An exposed β-strand edge poses a double problem for a binder: its backbone needs hydrogen-bond partners in the correct register, while the side chains around it mix greasy surface with charges of both signs. The site here is such an edge on LptC, the periplasmic protein of the LPS export ABC transporter, from a Saprospiraceae bacterium. All structures and outcomes below come from a model's predictions, and none is measured.

Target sequence: MIRLFYLLFCLPMVIMGCENDIAAVNELFRAFEPGVEIATDIDMLYSDSALVRVRVQGPTLVRHLDKVKPHDEFPDGLHVDFMEIDGTISSTLDAEHGDRFTRDKKVIVRDNVVLQNTKGEKLETNELIWDELKGEVYTDRFVRITKPDEIILAYGFRANQSFTEYELLKVVAKLKADEFQEELKN

Starting minibinder, 68 residues: MITVTYEDGYFYIEIDDSGKILSKDLEEFIKKIKSLIKILINYAEKHSSSFTIEGEDEEGNKFKLKKV

Predicted complex (target, then binder):
């Protein structure tokens, strides 16, 4: 009995659905240079009324307080978990740099961008745009898609953020010839 | 236009049009690519040097097959 109450009291600041979203993030952004706030070891959970959850983690968050174009920067990389309603991870996004434009609800990630789903499909590119409002990810840059038995290259990609449905533009594929020999003989 | 190139144990496929390939249509697209690869291999078994072949499928879509 008492131990259950103790756990509930010990975790309210972590579990109140605003974990690291308001209070903890504001405390981390103290006393730096004018117009810039810095936080480290970021772990932020976002959710909406549809119970779609997104978890963003990274070593460094730089908040630019520019009144014209305020944005949050991840100069040392970020990891994003896209979650289903039941809390399972449907896809993940990793990159070495990110910019979140809070007014536009868009995130631009750059450098060694990796998007993965639960079906073993992986997308690699140098730049990816995440539209938070539409729940979509896209780029017009070169992409490499790795599937268990094939590699597909393209210039242009668009998907839902769960990475379950996608479209490719200007496809270029690279296929290992020895893996096709038995199938081609039939 | 679909271009299929064989080089150093790999087939490289390139498409240079504005058309989109949906994830749901990828299996049929791969089947078309495999048929082009079969044509390229069959020709390559009869010719020892590098080559380029150009053609059209029944739908009027152009293709190019290359061995480097």

The binder lays its second strand along target residues Val171 to Ala177. The following loop and the start of the helix continue the backbone pairing at target Leu168 and Tyr166, and the helix runs on to target Phe180 and Leu184. Each trial makes one or more swaps in the parent, the best binder design so far.

Trial 1 combines Lys20Leu and Lys38Phe. Lys20, in the loop, rests against target Glu167 and Leu169 and forms a salt bridge with the glutamate, while Lys38, in the helix, touches target Leu184. The predicted effect is strongly negative, and the pair is dropped. The model cannot place the variant reliably, so the lost salt bridge and the bulky new ring are only candidate causes.

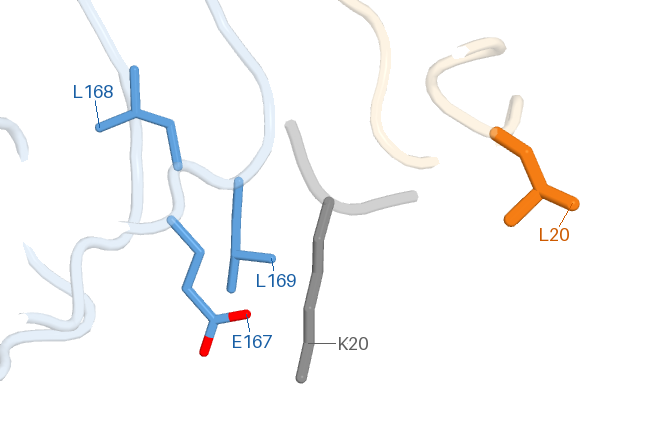
Lys20Leu overlaid on the parent's pose near target Glu167, Leu168 and Leu169, with the old side chain gray, the new one orange and target residues blue. Dashes in these pictures mark polar contacts in a single prediction; the text counts only contacts that most of the models share.

Trial 2 makes Gly9Leu and Phe11Val. Gly9, just before the second strand, shares a backbone hydrogen bond with target Ala177. Phe11 pairs its backbone with target Leu175 and leans on Ala177. By the model, this variant is far less likely to bind, and the parent stays. No dependable pose emerges. Valine may cover too little surface, or the loop may not accommodate leucine.

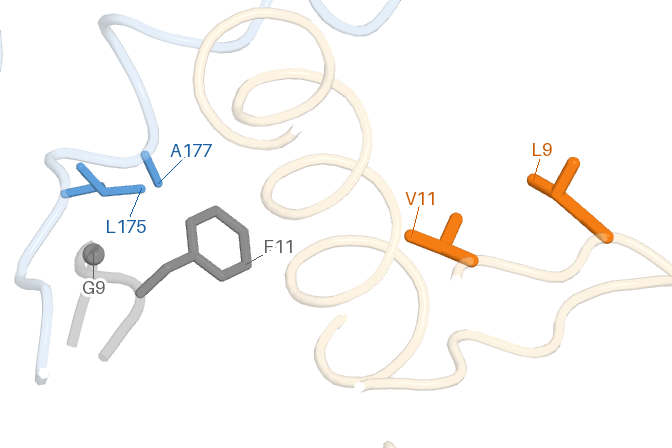
Phe11Val and Gly9Leu overlaid on the parent's pose, with target Leu175 and Ala177.

Trial 3 is a single swap at the start of the helix, Ser23Lys. The serine lies against target Tyr166 and hydrogen-bonds to its backbone. The swap is predicted to be helpful and is carried forward. Lys23 keeps the backbone pairing and packing, and adds a salt bridge to target Glu121 and a hydrogen bond to the backbone of target Thr164. Its length and positive charge probably let it use partners that serine cannot reach. Elsewhere, binder Phe11, Tyr12 and Leu26 gain packing, while binder Lys34 loses a salt bridge to target Glu183 and binder Lys38 leaves target Leu184.

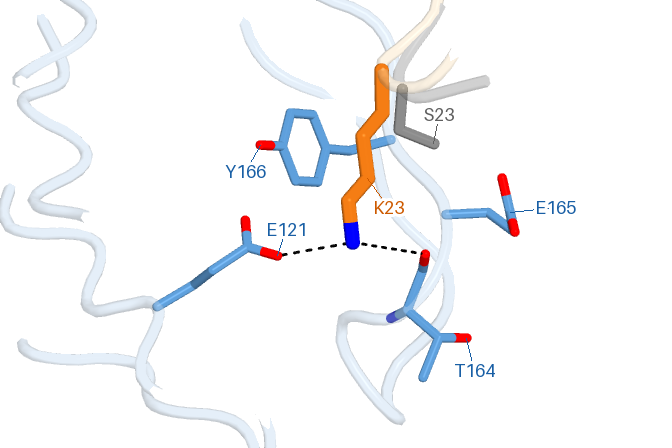
Ser23Lys with target Glu121, Thr164, Glu165 and Tyr166.

Trial 4 brings Ile30Leu and Lys34Arg to the helix. Ile30 touches target Ala173. In this parent, Lys34 forms salt bridges with target Glu150 and Glu179 and lies against Leu175 and Phe180. The result is a predicted gain, and both swaps join the parent. Those contacts persist, Arg34 adds a hydrogen bond to the backbone of target Asp149, and binder Glu45 meets target Asn186. Arginine's broad, charged head can serve several acceptors at once, which may explain the gain, though a better fit of leucine could contribute too.

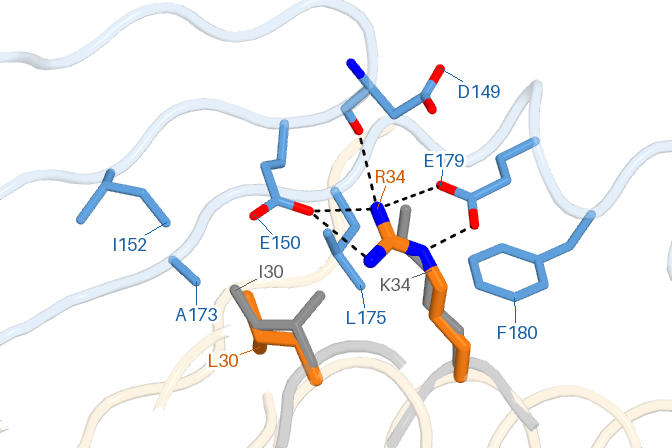
Lys34Arg and Ile30Leu with target residues including Asp149, Glu150, Ala173, Glu179 and Phe180.

Trial 5 makes Leu22Phe, Lys23His and Leu26Met. Leu22 only grazes target Tyr166 and Glu167, Lys23 holds its salt bridge to target Glu121, and Leu26 sits on target Ile152 and Val171. This variant is expected to be a much weaker binder and is discarded. Its placement is too uncertain for contacts to be read. Histidine, shorter and mostly neutral, would probably give up the salt bridge, but either of the other swaps may share the blame.

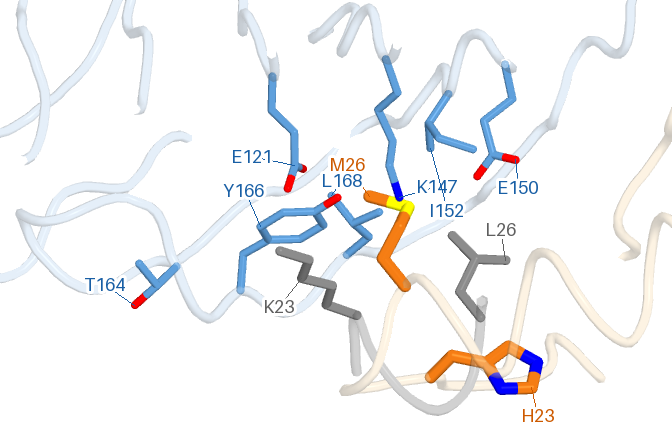
Leu26Met and Lys23His overlaid on the parent's pose, with target residues including Glu121, Ile152, Thr164 and Tyr166.

Trial 6 alters charged positions through Lys20Phe, Lys23Glu and Glu27Asp. The old residues form salt bridges with target Glu167, Glu121 and Lys147, respectively. A large predicted loss follows, so the parent stands. Phe20 spreads over target Arg158 and Glu167 to Leu169 but cannot form a salt bridge. Glu23 pairs with target Lys147 yet sits near the like charge of Glu121, and Asp27, now without a salt bridge, lies near target Glu150. Binder Ile15 also loses its packing against target Val171. Repulsion between acids is a plausible cause, although no swap is isolated.

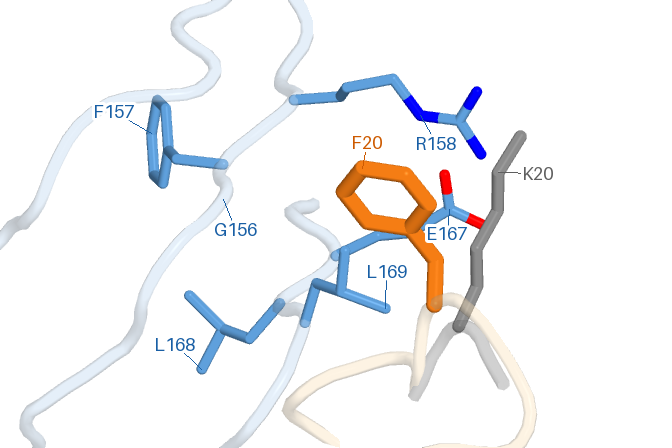
Lys20Phe with target residues including Arg158, Glu167, Leu168 and Leu169.

Trial 7 replaces neighbouring strand aromatics with Tyr10Leu and Phe11Leu. Tyr10 lies against target Lys174 and Lys176, and Phe11 against target Ala177 and Phe180. Together the swaps are predicted to be very harmful, and neither is kept. The model finds no convincing arrangement for the complex. Since leucine is also hydrophobic, the size or flatness of at least one ring seems to matter.

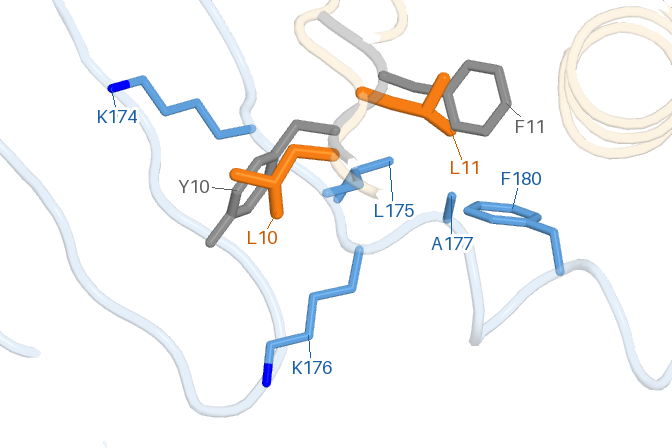
Phe11Leu and Tyr10Leu with target Lys174 to Ala177 and Phe180.

Trial 8 puts Lys20Pro and Leu22Ser in the loop. Lys20 still pairs with target Glu167 and touches Leu169, and Leu22 makes only glancing contact with target Tyr166 and Glu167. The prediction hardly moves, and the parent is retained. Pro20 touches the same residues without the salt bridge, Ser22 remains peripheral, and binder Ile21 loses contact with target Val171. Neither the charge at position 20 nor the greasy side chain at 22 appears essential.

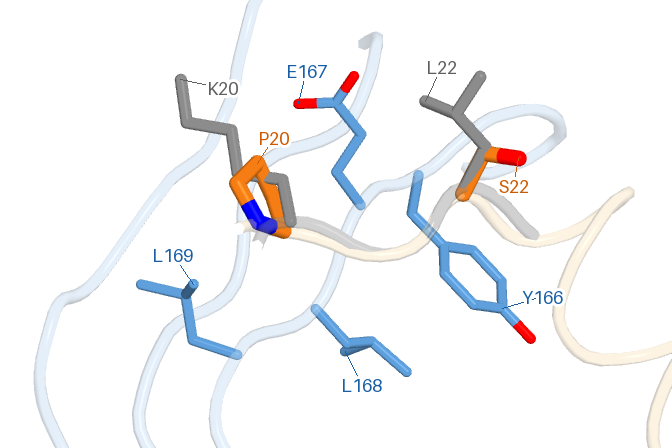
Lys20Pro and Leu22Ser with target Tyr166 to Leu169.

Trial 9 combines Lys20Pro with Glu27Asp and Ala44Ile. Lys20 has the same contacts as before, Glu27 pairs with target Lys147 while lying near target Glu121, and Ala44 has no consistent partner on the target. The predicted effect is positive, and this becomes the parent. Pro20 rests on target Glu167 and Leu169. Asp27 keeps the salt bridge, with target Glu150 now its acidic neighbour. Binder Asn42 gains a hydrogen bond to the backbone of target Glu183, while binder Glu45 leaves target Asn186. Binder Lys23 loses its bond to target Thr164 and comes near target Lys147. These mixed changes do not clearly explain the gain.

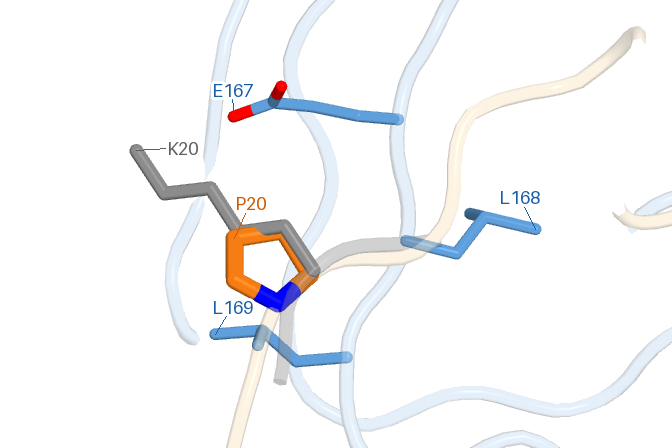
Lys20Pro with target Glu167, Leu168 and Leu169.

Trial 10 tests Gly9Asp alone, at the loop residue whose backbone bonds to target Ala177. The swap is predicted to be harmless but brings no advantage, so it is not adopted. Asp9 makes the same bond. Glycine is thus apparently not required, which shifts suspicion in trial 2 toward Phe11Val without clearing leucine at position 9.

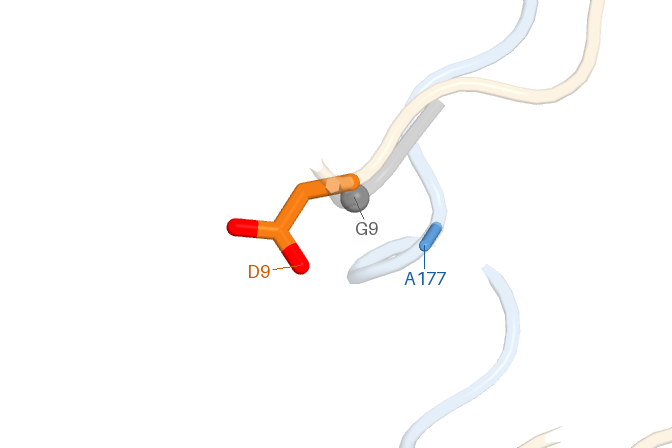
Gly9Asp with target Ala177.

Trial 11 makes Tyr10Lys and Glu14Asp in the second strand. Tyr10 contacts target Lys174 and Lys176, and Glu14 rests on target Val172. Binding becomes far less likely, by the model, and the parent is unchanged. There is no trustworthy pose to inspect. A lysine placed beside two target lysines may be repelled, and aspartate is both shorter than glutamate and less suited to a strand.

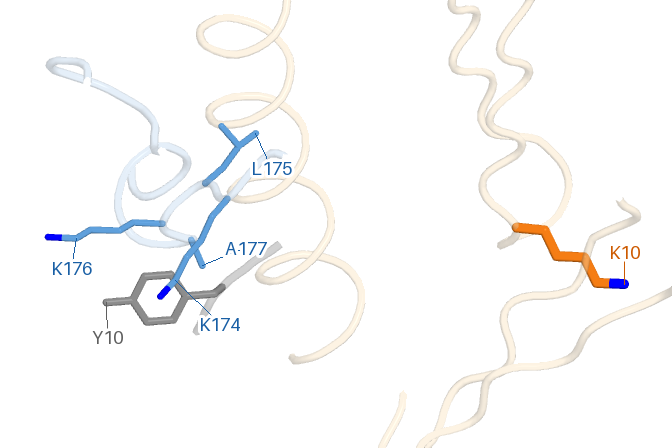
Tyr10Lys overlaid on the parent's pose, with target Lys174 to Ala177.

Trial 12 pairs Ile13Val with Asp27Glu. Ile13 bonds to the backbone of target Ala173 and fits against Ala173 and Leu175, while Asp27 pairs with target Lys147. The predicted effect is about neutral, and neither swap is carried forward. Val13 keeps the backbone bond but loses the packing, and Glu27 keeps the salt bridge. Binder Lys23 regains its bond to target Thr164, and binder Ile41 meets target Phe180. Either acid seems workable at position 27, though opposing effects could be cancelling.

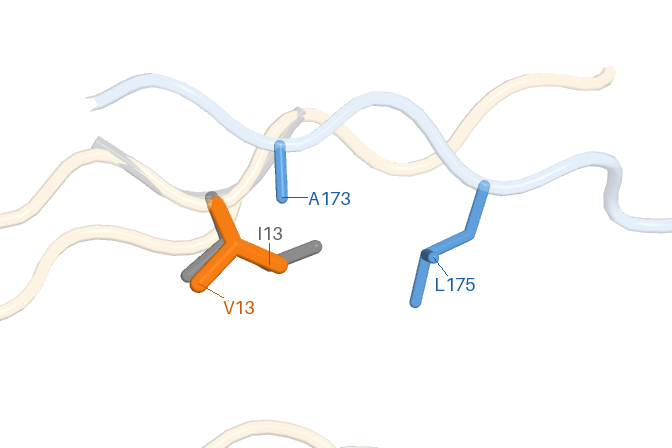
Ile13Val with target Ala173 and Leu175.

Trial 13 changes the loop with Ser18Glu and Ile21Val. Ser18 just brushes target Leu169, while Ile21 pairs its backbone with target Leu168 and touches Leu168 and Val171. The variant is expected to bind about as well as the parent, which stays. Glu18 remains at the margin, and Val21 gives up only the packing against target Leu168. The preserved backbone bond may matter more here than one methyl group.

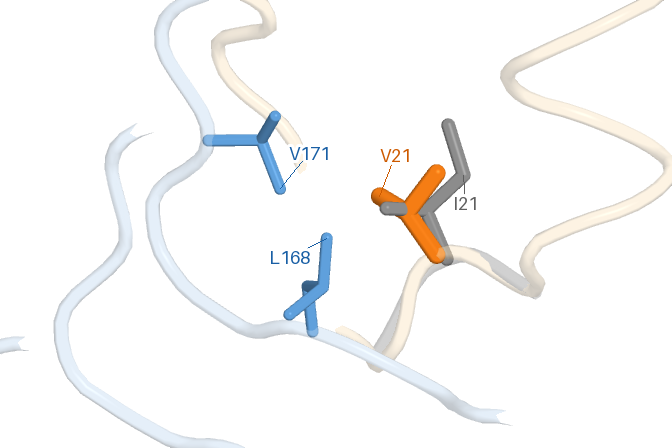
Ile21Val with target Leu168 and Val171.

Trial 14 makes Phe11Arg and Leu22Phe. Phe11 sits against target Ala177 and Phe180, and Leu22 skims target Tyr166 and Glu167. The predicted loss is large, and the swaps are set aside. The model settles on no reliable pose. A charge is probably a poor match for the nonpolar patch around position 11, but Leu22Phe also features in the predicted loss of trial 5 and may be harmful itself.

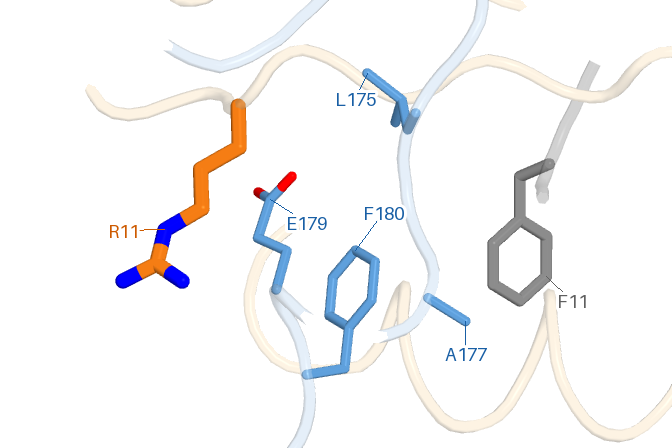
Phe11Arg overlaid on the parent's pose, with target Leu175, Ala177, Glu179 and Phe180.

Trial 15 combines Val4Ile and Ile15Lys. Val4, in the first strand, has no lasting contact with the target, whereas Ile15 lies against target Val171 and shares a backbone hydrogen bond with it. The variant is expected to be a stronger binder, and both swaps are kept. Ile4 still has no regular target partner, and Lys15 loses the backbone bond and only grazes target Val171. The contacts do not account for this gain.

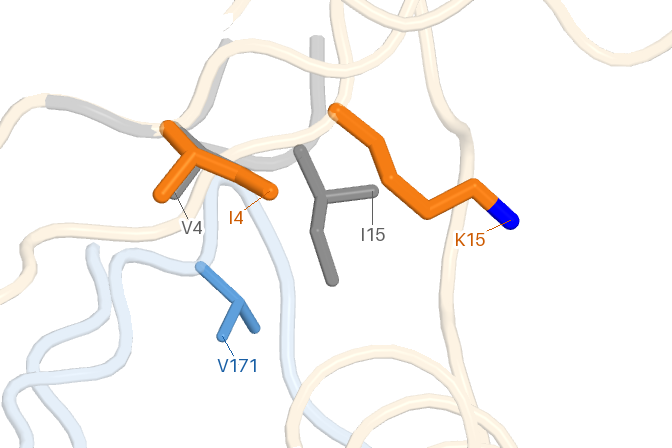
Ile15Lys and Val4Ile with target Val171.

The best design overall comes from trial 15. It carries Val4Ile, Ile15Lys, Lys20Pro, Ser23Lys, Glu27Asp, Ile30Leu, Lys34Arg and Ala44Ile, and by the model it is far more likely to bind than the starting design.

Final sequence: MITITYEDGYFYIEKDDSGPILKKDLDEFLKKIRSLIKILINYIEKHSSSFTIEGEDEEGNKFKLKKV

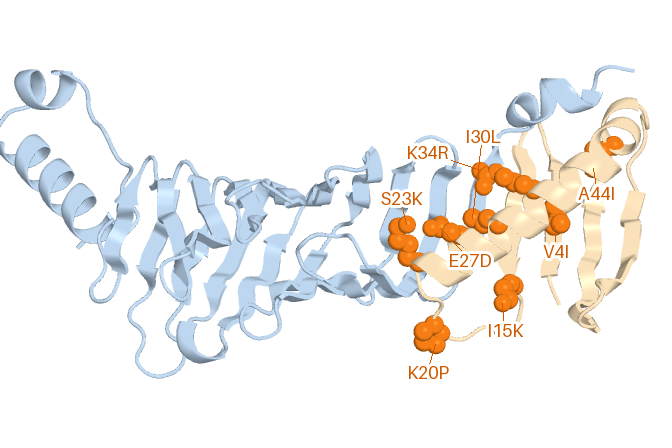
The whole final complex, with the target pale blue, the binder pale orange and side chains that differ from the start as orange spheres.

The predictions favor a binder that pairs its backbone with the target's edge, joining binder positions 9, 11, 13, 21 and 23 to target Ala177, Leu175, Ala173, Leu168 and Tyr166. They favor aromatic rings at positions 10 and 11: every variant lacking one shows a large predicted loss, although each carries more than one swap. In the best design, leucines at 26 and 30 cover target Ile152, Val171 and Ala173, and the later turns of the helix cover target Phe180 and Leu184.

Around this core, the model prefers matched charges. Lysine at 23, facing target Glu121, has the clearest support. Arginine at 34, favored together with leucine at 30, reaches target Glu150 and Glu179, and either acid at 27 can pair with target Lys147. Binder positions 9, 13, 15, 18, 20, 21 and 22 each accept some change. On the evidence of combined swaps, the things to avoid are aliphatic or basic replacements for the two rings, glutamate or histidine at 23, and possibly large hydrophobic residues at 20 or phenylalanine at 22.